Side-chain variants of a minibinder against 6-carboxy-5,6,7,8-tetrahydropterin synthase

The starting design was a 76-residue minibinder that laid its first and third helices against strands and loops of 6-carboxy-5,6,7,8-tetrahydropterin synthase from Pseudovibrio. None of the binders was made or assayed, and all structures and outcomes are computed predictions.

Target sequence: MYSVEISNHIMIAHSLKGEVFGPASQLHGLTAHVHVAIYAEELDENGIVIDIGNALDVLAEILHPFNYKNLDDLPQFRGRNTTVDFLCSYIYQRVCDAAYLHKLGREPGELSKVRVSISENPNARASYEAPLTASEAHE

Starting binder sequence: GQYYKIKDMTEEEYENMANVIAYFLANQLFGHGQAPLDRAKAFLDGLTDDQLEELGRMLNDELPTQDIYDFYQKYR

This is the structural model for those sequences.
Amino acid sequence: MYSVEISNHIMIAHSLKGEVFGPASQLHGLTAHVHVAIYAEELDENGIVIDIGNALDVLAEILHPFNYKNLDDLPQFRGRNTTVDFLCSYIYQRVCDAAYLHKLGREPGELSKVRVSISENPNARASYEAPLTASEAHE
Amino acid sequence: GQYYKIKDMTEEEYENMANVIAYFLANQLFGHGQAPLDRAKAFLDGLTDDQLEELGRMLNDELPTQDIYDFYQKYR
Repeated sequence: MYSVEISNHIMIAHSLKGEVFGPASQLHGLTAHVHVAIYAEELDENGIVIDIGNALDVLAEILHPFNYKNLDDLPQFRGRNTTVDFLCSYIYQRVCDAAYLHKLGREPGELSKVRVSISENPNARASYEAPLTASEAHE
Repeated sequence: GQYYKIKDMTEEEYENMANVIAYFLANQLFGHGQAPLDRAKAFLDGLTDDQLEELGRMLNDELPTQDIYDFYQKYR
């Protein structure tokens, strides 16, 4: 299976509910490095999975509302623990939605899956990976 | 990314950026709570735009911890 992986980063603040989180239960800031891999079984007529420029633009557009924000203030996350694990699945669905809006420059039926990975440091990474799906109630 | 150069920001974008950076610095350098946050904000208020942009580039690194401490010692 062929893939294209692109990345970007955001700086956010948030707090995580639960005793298991220790100090992270208090409001804190972090830099999140976001990686998105898009997969296809076959290359297109130009010999590519997708246009990397389109993929970078899609990711930047998805991340822009969160950059330099306190996620605790964002209504789309109300009632949610904004763990990097959860954010992977959230961003995954935003990428799928962009594909079904034809923003990736290739039909979503020609793409097989998306993997989103987020790290705060190079020693640990959370991921969500699934076949492309149309938007549904995601939470 | 270099999307948020200070010269290109609205006042609201600058304030949002400064607040998130303050939360980061407070937790990395001073601890948790309002007093550490106030200390982080005071430090940021003392930086030039060039120094703040230097900090922004460091915060894009996946392992900024020692670099952040050294930056604080340099400009405190």

Along helix 1, binder Met17, Val20, Ile21 and Phe24 covered a largely nonpolar patch around target Met11 and Tyr68. Binder Tyr23, Asn27 and His32 met the target loop carrying Gln26, Leu27 and His28, while binder Leu59, Asn60 and Glu62 reached the strands bearing target His9, Thr31 and His33. Each trial mutated the running best, initially this design, and was judged against it.

1. Val20Ile+Leu63Glu altered a helix 1 valine that touched target Met11, Ile12, Tyr68 and Lys69, and a loop leucine with no lasting target contact. Predicted binding was about the same, and the pair was not kept. Ile20 added target Ala13 and Asn70 to its neighbours and Glu63 reached target Pro122, but the wider contact brought no evident benefit.

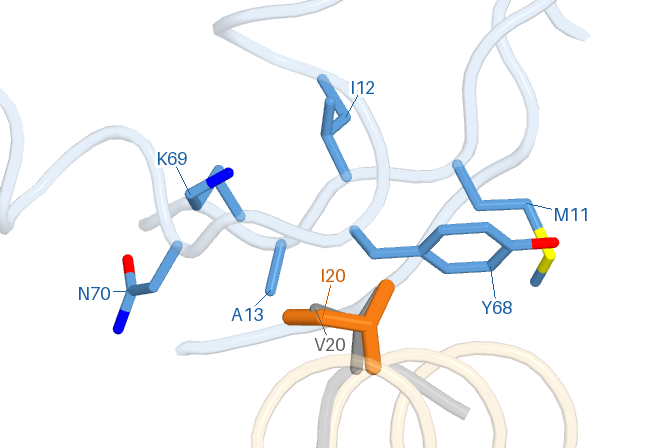
Val20Ile is shown with the old side chain in gray, the new one in orange, and target Met11, Ile12, Ala13, Tyr68, Lys69 and Asn70 in blue. Throughout, dashed lines are the polar contacts of just the one model drawn; some don't hold up in repeat predictions, and the text doesn't count them.

2. Leu59Tyr replaced a helix 3 leucine that lay against target Met11 and made a backbone hydrogen bond to target Thr31. The variant was predicted to bind worse. It could not be placed reliably on the target, so its contacts were unknown; a ring tipped with a polar hydroxyl may have suited this nonpolar spot poorly.

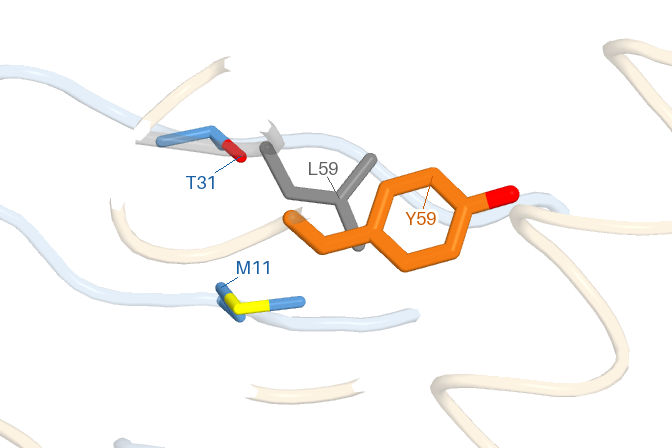
Leu59Tyr is shown beside target Met11 and Thr31.

3. Met17Leu+Ile21Leu changed helix 1 residues that rested on target Tyr68 and Met11, respectively. The result was a poorer predicted binder, with an uncertain position on the target. Both mutations preserved nonpolar character, which suggested a problem of shape, although this trial could not assign it to either.

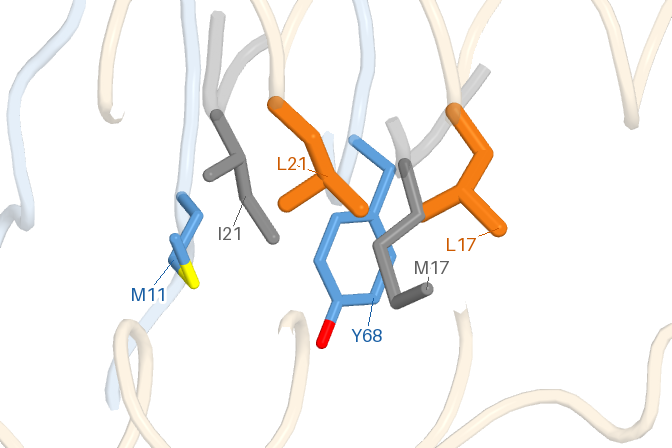
Met17Leu+Ile21Leu is shown with target Met11 and Tyr68.

4. Val20Ile+Leu59Phe enlarged the valine beside target Met11, Ile12, Tyr68 and Lys69 and the leucine beside target Met11 and Thr31. Predicted binding hardly moved, and the starting design remained the running best. Both new side chains kept the old packing partners, but the hydrogen bonds from binder position 59 to target Thr31 and from binder Asn60 to target His9 were lost. A ring without a hydroxyl thus seemed tolerable at position 59, at least alongside Ile20.

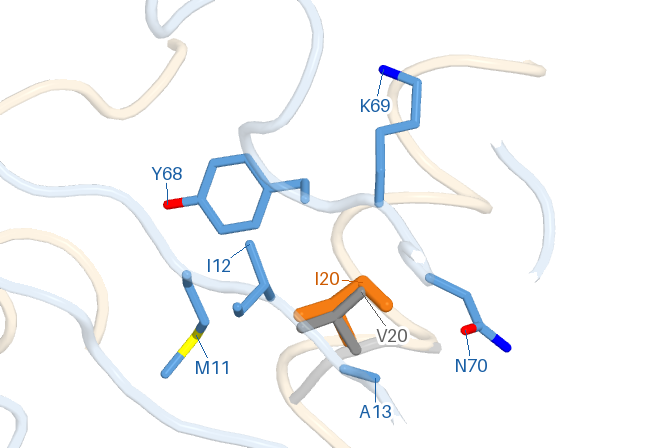
Val20Ile is shown among target Met11, Ile12, Ala13, Tyr68, Lys69 and Asn70.

5. Phe24Gln put an amide in place of the helix 1 ring that covered target Met11, Gly29 and Leu30. The mutation was predicted to diminish binding, and no dependable model of the complex emerged. Glycine leaves the backbone exposed to a flat ring, and a flexible, polar glutamine probably could not cover that surface as well.

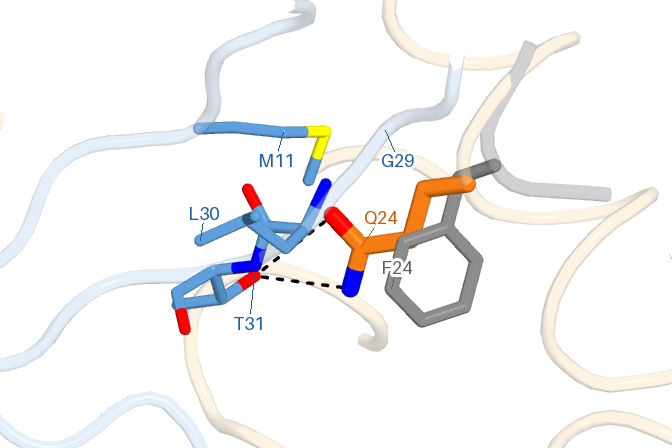
Phe24Gln is shown against target Met11, Gly29, Leu30 and Thr31.

6. Asn60Asp placed a charge on a helix 3 residue that touched and hydrogen-bonded to target His9 and made a backbone hydrogen bond to target His33. The variant was predicted to bind about equally well and was not retained. Asp60 had only a backbone hydrogen bond to target His9, while binder Gly33 gained one to target Gln26, perhaps offsetting the losses.

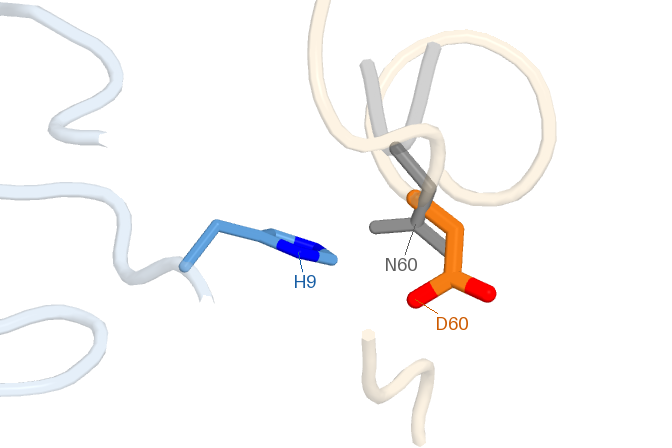
Asn60Asp is shown near target His9, with the old binder laid onto the new pose.

7. Leu59Met exchanged the leucine at target Met11 and Thr31 for an unbranched nonpolar residue. Predicted binding was essentially unchanged, so the running best stayed. Met59 preserved both the packing and the backbone hydrogen bond, and binder Gly33 again bonded to target Gln26. Methionine apparently did much the same job as leucine.

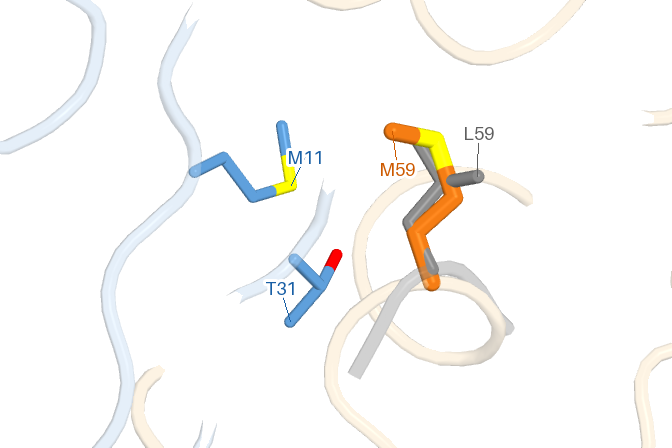
Leu59Met is shown beside target Met11 and Thr31.

8. Val20Tyr introduced a large ring where valine sat among target Met11, Ile12, Tyr68 and Lys69. This design was a poorer predicted binder, and its placement was unresolved. Since isoleucine had been tolerated, the site probably had room for an extra carbon but not for a phenol ring.

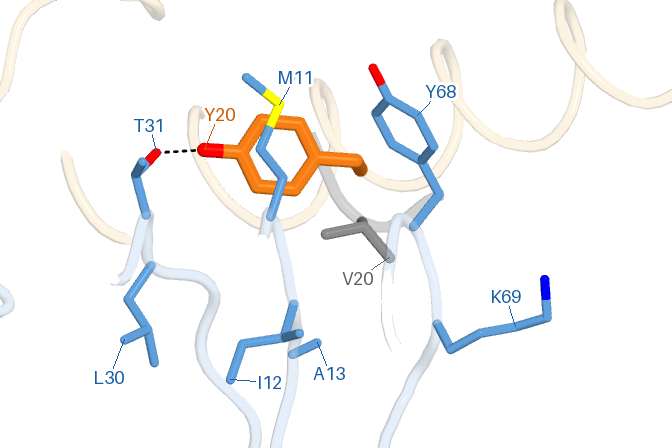
Val20Tyr is shown with target residues including Met11, Ile12, Tyr68 and Lys69.

9. Met17Leu, now alone, changed the methionine resting on target Tyr68. It was predicted to diminish binding, again without a trustworthy arrangement of the chains. Leucine, shorter and branched, may have fitted the target ring less well. This mutation could account for trial 3, leaving the effect of Ile21Leu unknown.

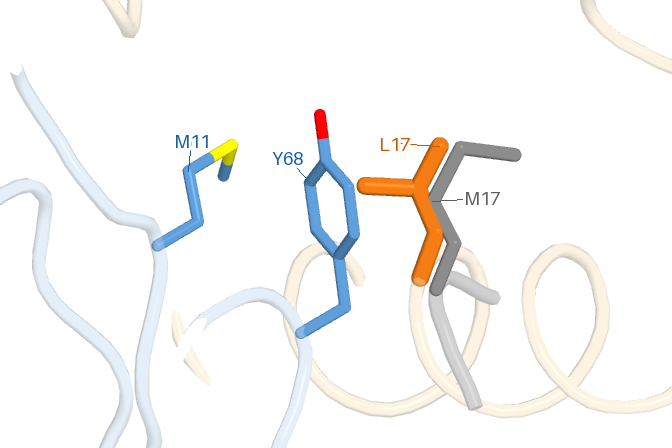
Met17Leu is shown with target Met11 and Tyr68.

10. Tyr23Val shrank a helix 1 residue that lay on target Ala13 and Leu27. The variant was predicted to bind better and became the running best. Val23 kept both partners and added target His28. Elsewhere, binder Gln2 met target His9, binder Asn16 met target Lys69, and binder Asn60 moved its packing from target His9 to Met11, which binder Ile21 and Leu59 ceased to touch. A compact side chain plausibly let the helix settle closer to the target loop.

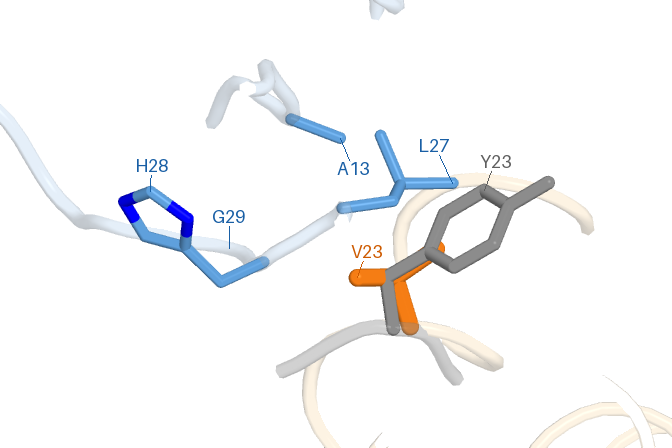
Tyr23Val is shown facing target Ala13, Leu27, His28 and Gly29.

11. His32Tyr altered a binder loop residue that by then touched only target Gln26. The mutation was predicted to boost binding and was carried forward. Tyr32 lay against target Pro23 as well as Gln26, and binder Leu59 regained target Met11. Aromatic rings pack well on proline, so the longer ring may have bridged this loop more effectively.

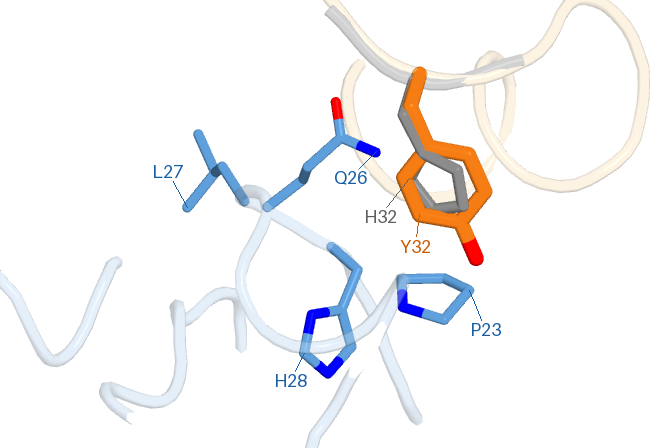
His32Tyr is shown alongside target Pro23, Gln26, Leu27 and His28.

12. Val23His placed a polar ring where valine contacted target Ala13, Leu27 and His28. The design was predicted to bind far worse. His23 kept the loop contacts but lost target Ala13, and binder Asn16 left target Lys69, although binder Glu62 gained contacts with target His9 and His33. With tyrosine and histidine both trailing valine, this site appeared to prefer a small nonpolar group.

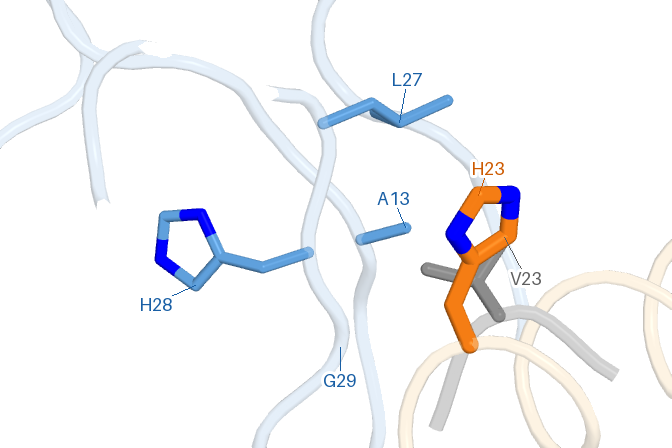
Val23His is shown facing target Ala13, Leu27, His28 and Gly29.

13. Leu59Gly+Glu62Ser trimmed the leucine at target Met11 and Thr31 and a loop glutamate hydrogen-bonded to target His33. The pair gave a poorer predicted binder. The hydrogen bonds at both positions survived, but Gly59 no longer touched target Met11, and binder Phe24 lost target Gly29 and Leu30. Lost packing or a helix loosened by glycine was a plausible cause, though the mutations were not tested separately.

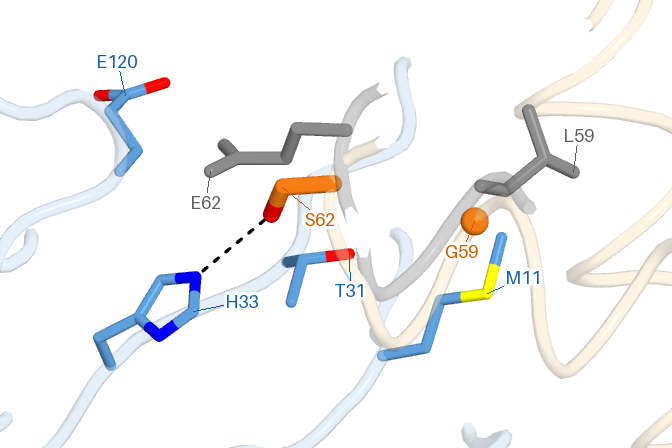
Leu59Gly+Glu62Ser is shown with target Met11, Thr31, His33 and Glu120.

14. Ile21Tyr enlarged a helix 1 residue that, in this comparison, touched target Met11. Predicted binding stayed level, and the mutation was set aside. Tyr21 reached target Tyr68 as well as Met11, suggesting that the position had room for a ring but little need of one.

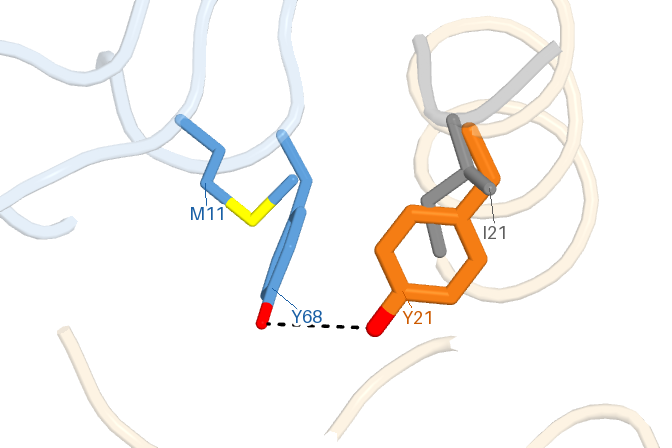
Ile21Tyr is shown with target Met11 and Tyr68.

15. Met17Tyr+Leu59Met changed the methionine on target Tyr68 and the leucine at target Met11 and Thr31. This variant was predicted to bind far better and became the running best. Tyr17 rested on target Tyr68, and Met59 kept target Met11 without the bond to Thr31. The binder's N-terminus also engaged, with Gly1 making backbone hydrogen bonds to target Asn8 and His9, and Tyr4 a hydrogen bond to target Asn67. Because Leu59Met alone had been neutral, aromatic packing by Tyr17 was the likelier contributor, but that comparison came from an earlier background and a joint effect remained possible.

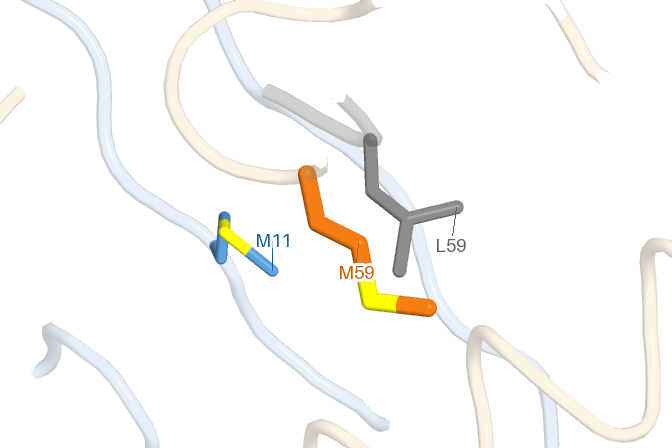
Leu59Met is shown next to target Met11.

16. Tyr4His+Leu37Phe changed the tyrosine that bonded to target Asn67 and leaned on Tyr68, and a helix 2 leucine that grazed target Leu27. Together they were predicted to diminish binding. His4 only brushed target His64, and Phe37 found no consistent partner. The shorter histidine may have failed to reach the tyrosine's partners, though an effect of Phe37 could not be excluded.

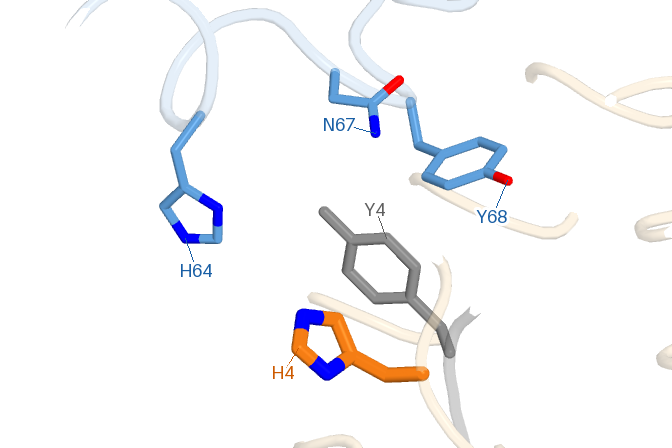
Tyr4His is shown near target His64, Asn67 and Tyr68.

17. Tyr17Met+Glu62Asn replaced the tyrosine on target Tyr68 and the glutamate that lay against target Thr31 and His33, hydrogen-bonding to the latter. The variant was predicted to bind worse. Met17 still touched target Tyr68, and Asn62 kept the hydrogen bond while packing on target Pro122 instead. The binder shifted, bringing its Met9 and Asn16 onto target Tyr68 and its Val20 onto target Met11, but losing the hydrogen bonds from its Gly1 and Tyr4. This was consistent with Tyr17 supporting the N-terminal contacts, although neither mutation was isolated.

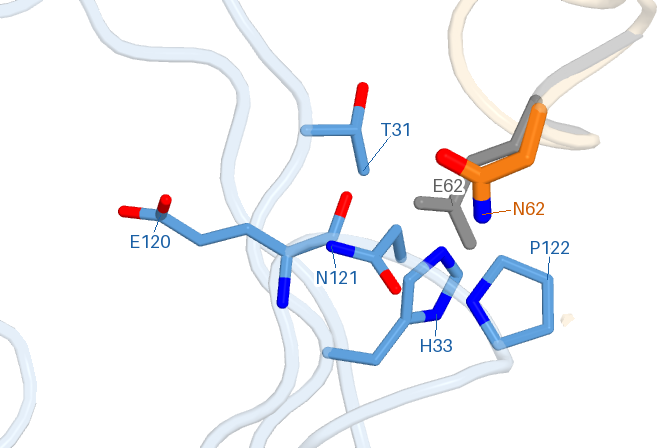
Glu62Asn is shown with target Thr31, His33, Glu120, Asn121 and Pro122, with the old binder laid onto the new pose.

The best design overall was that of trial 15, which carried Met17Tyr+Tyr23Val+His32Tyr+Leu59Met. It was predicted to bind far better than the starting design, and its interface was modelled with confidence.

Final binder sequence: GQYYKIKDMTEEEYENYANVIAVFLANQLFGYGQAPLDRAKAFLDGLTDDQLEELGRMMNDELPTQDIYDFYQKYR

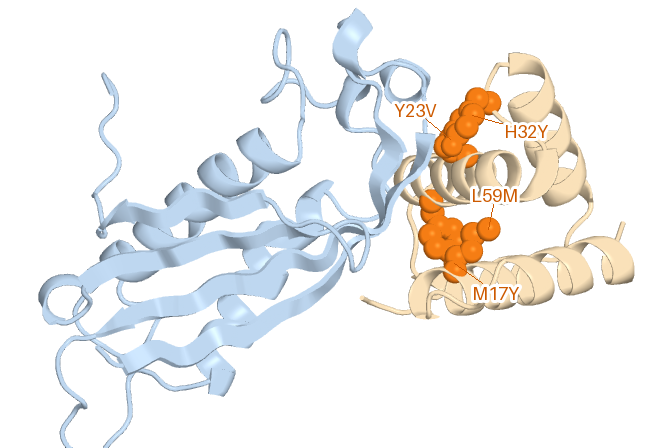
The whole final complex is shown with the target in pale blue, the binder in pale orange and the side chains that differ from the start as orange spheres.

Against this target, the predictions favored a binder whose first helix matched side-chain size to each site. That meant valine or isoleucine at position 20 against target Ile12, Tyr68 and Lys69, a compact valine at 23 against target Ala13, Leu27 and His28, and phenylalanine at 24 over target Met11, Gly29 and Leu30. The best combination also set binder Tyr17 on target Tyr68 and binder Met59 on target Met11.

Around this core, the predictions favored tyrosine at binder position 32 beside target Gln26 and, less certainly, at position 4 beside target Asn67 and Tyr68. Binder Gly1, Asn27, Asn60 and Glu62 supplied further hydrogen bonds to target Asn8, His9, Gly29 and His33. The binder residues to avoid, on these predictions, were leucine at 17, tyrosine at 20 or 59, histidine or tyrosine at 23, and glutamine at 24, along with glycine at 59 combined with serine at 62.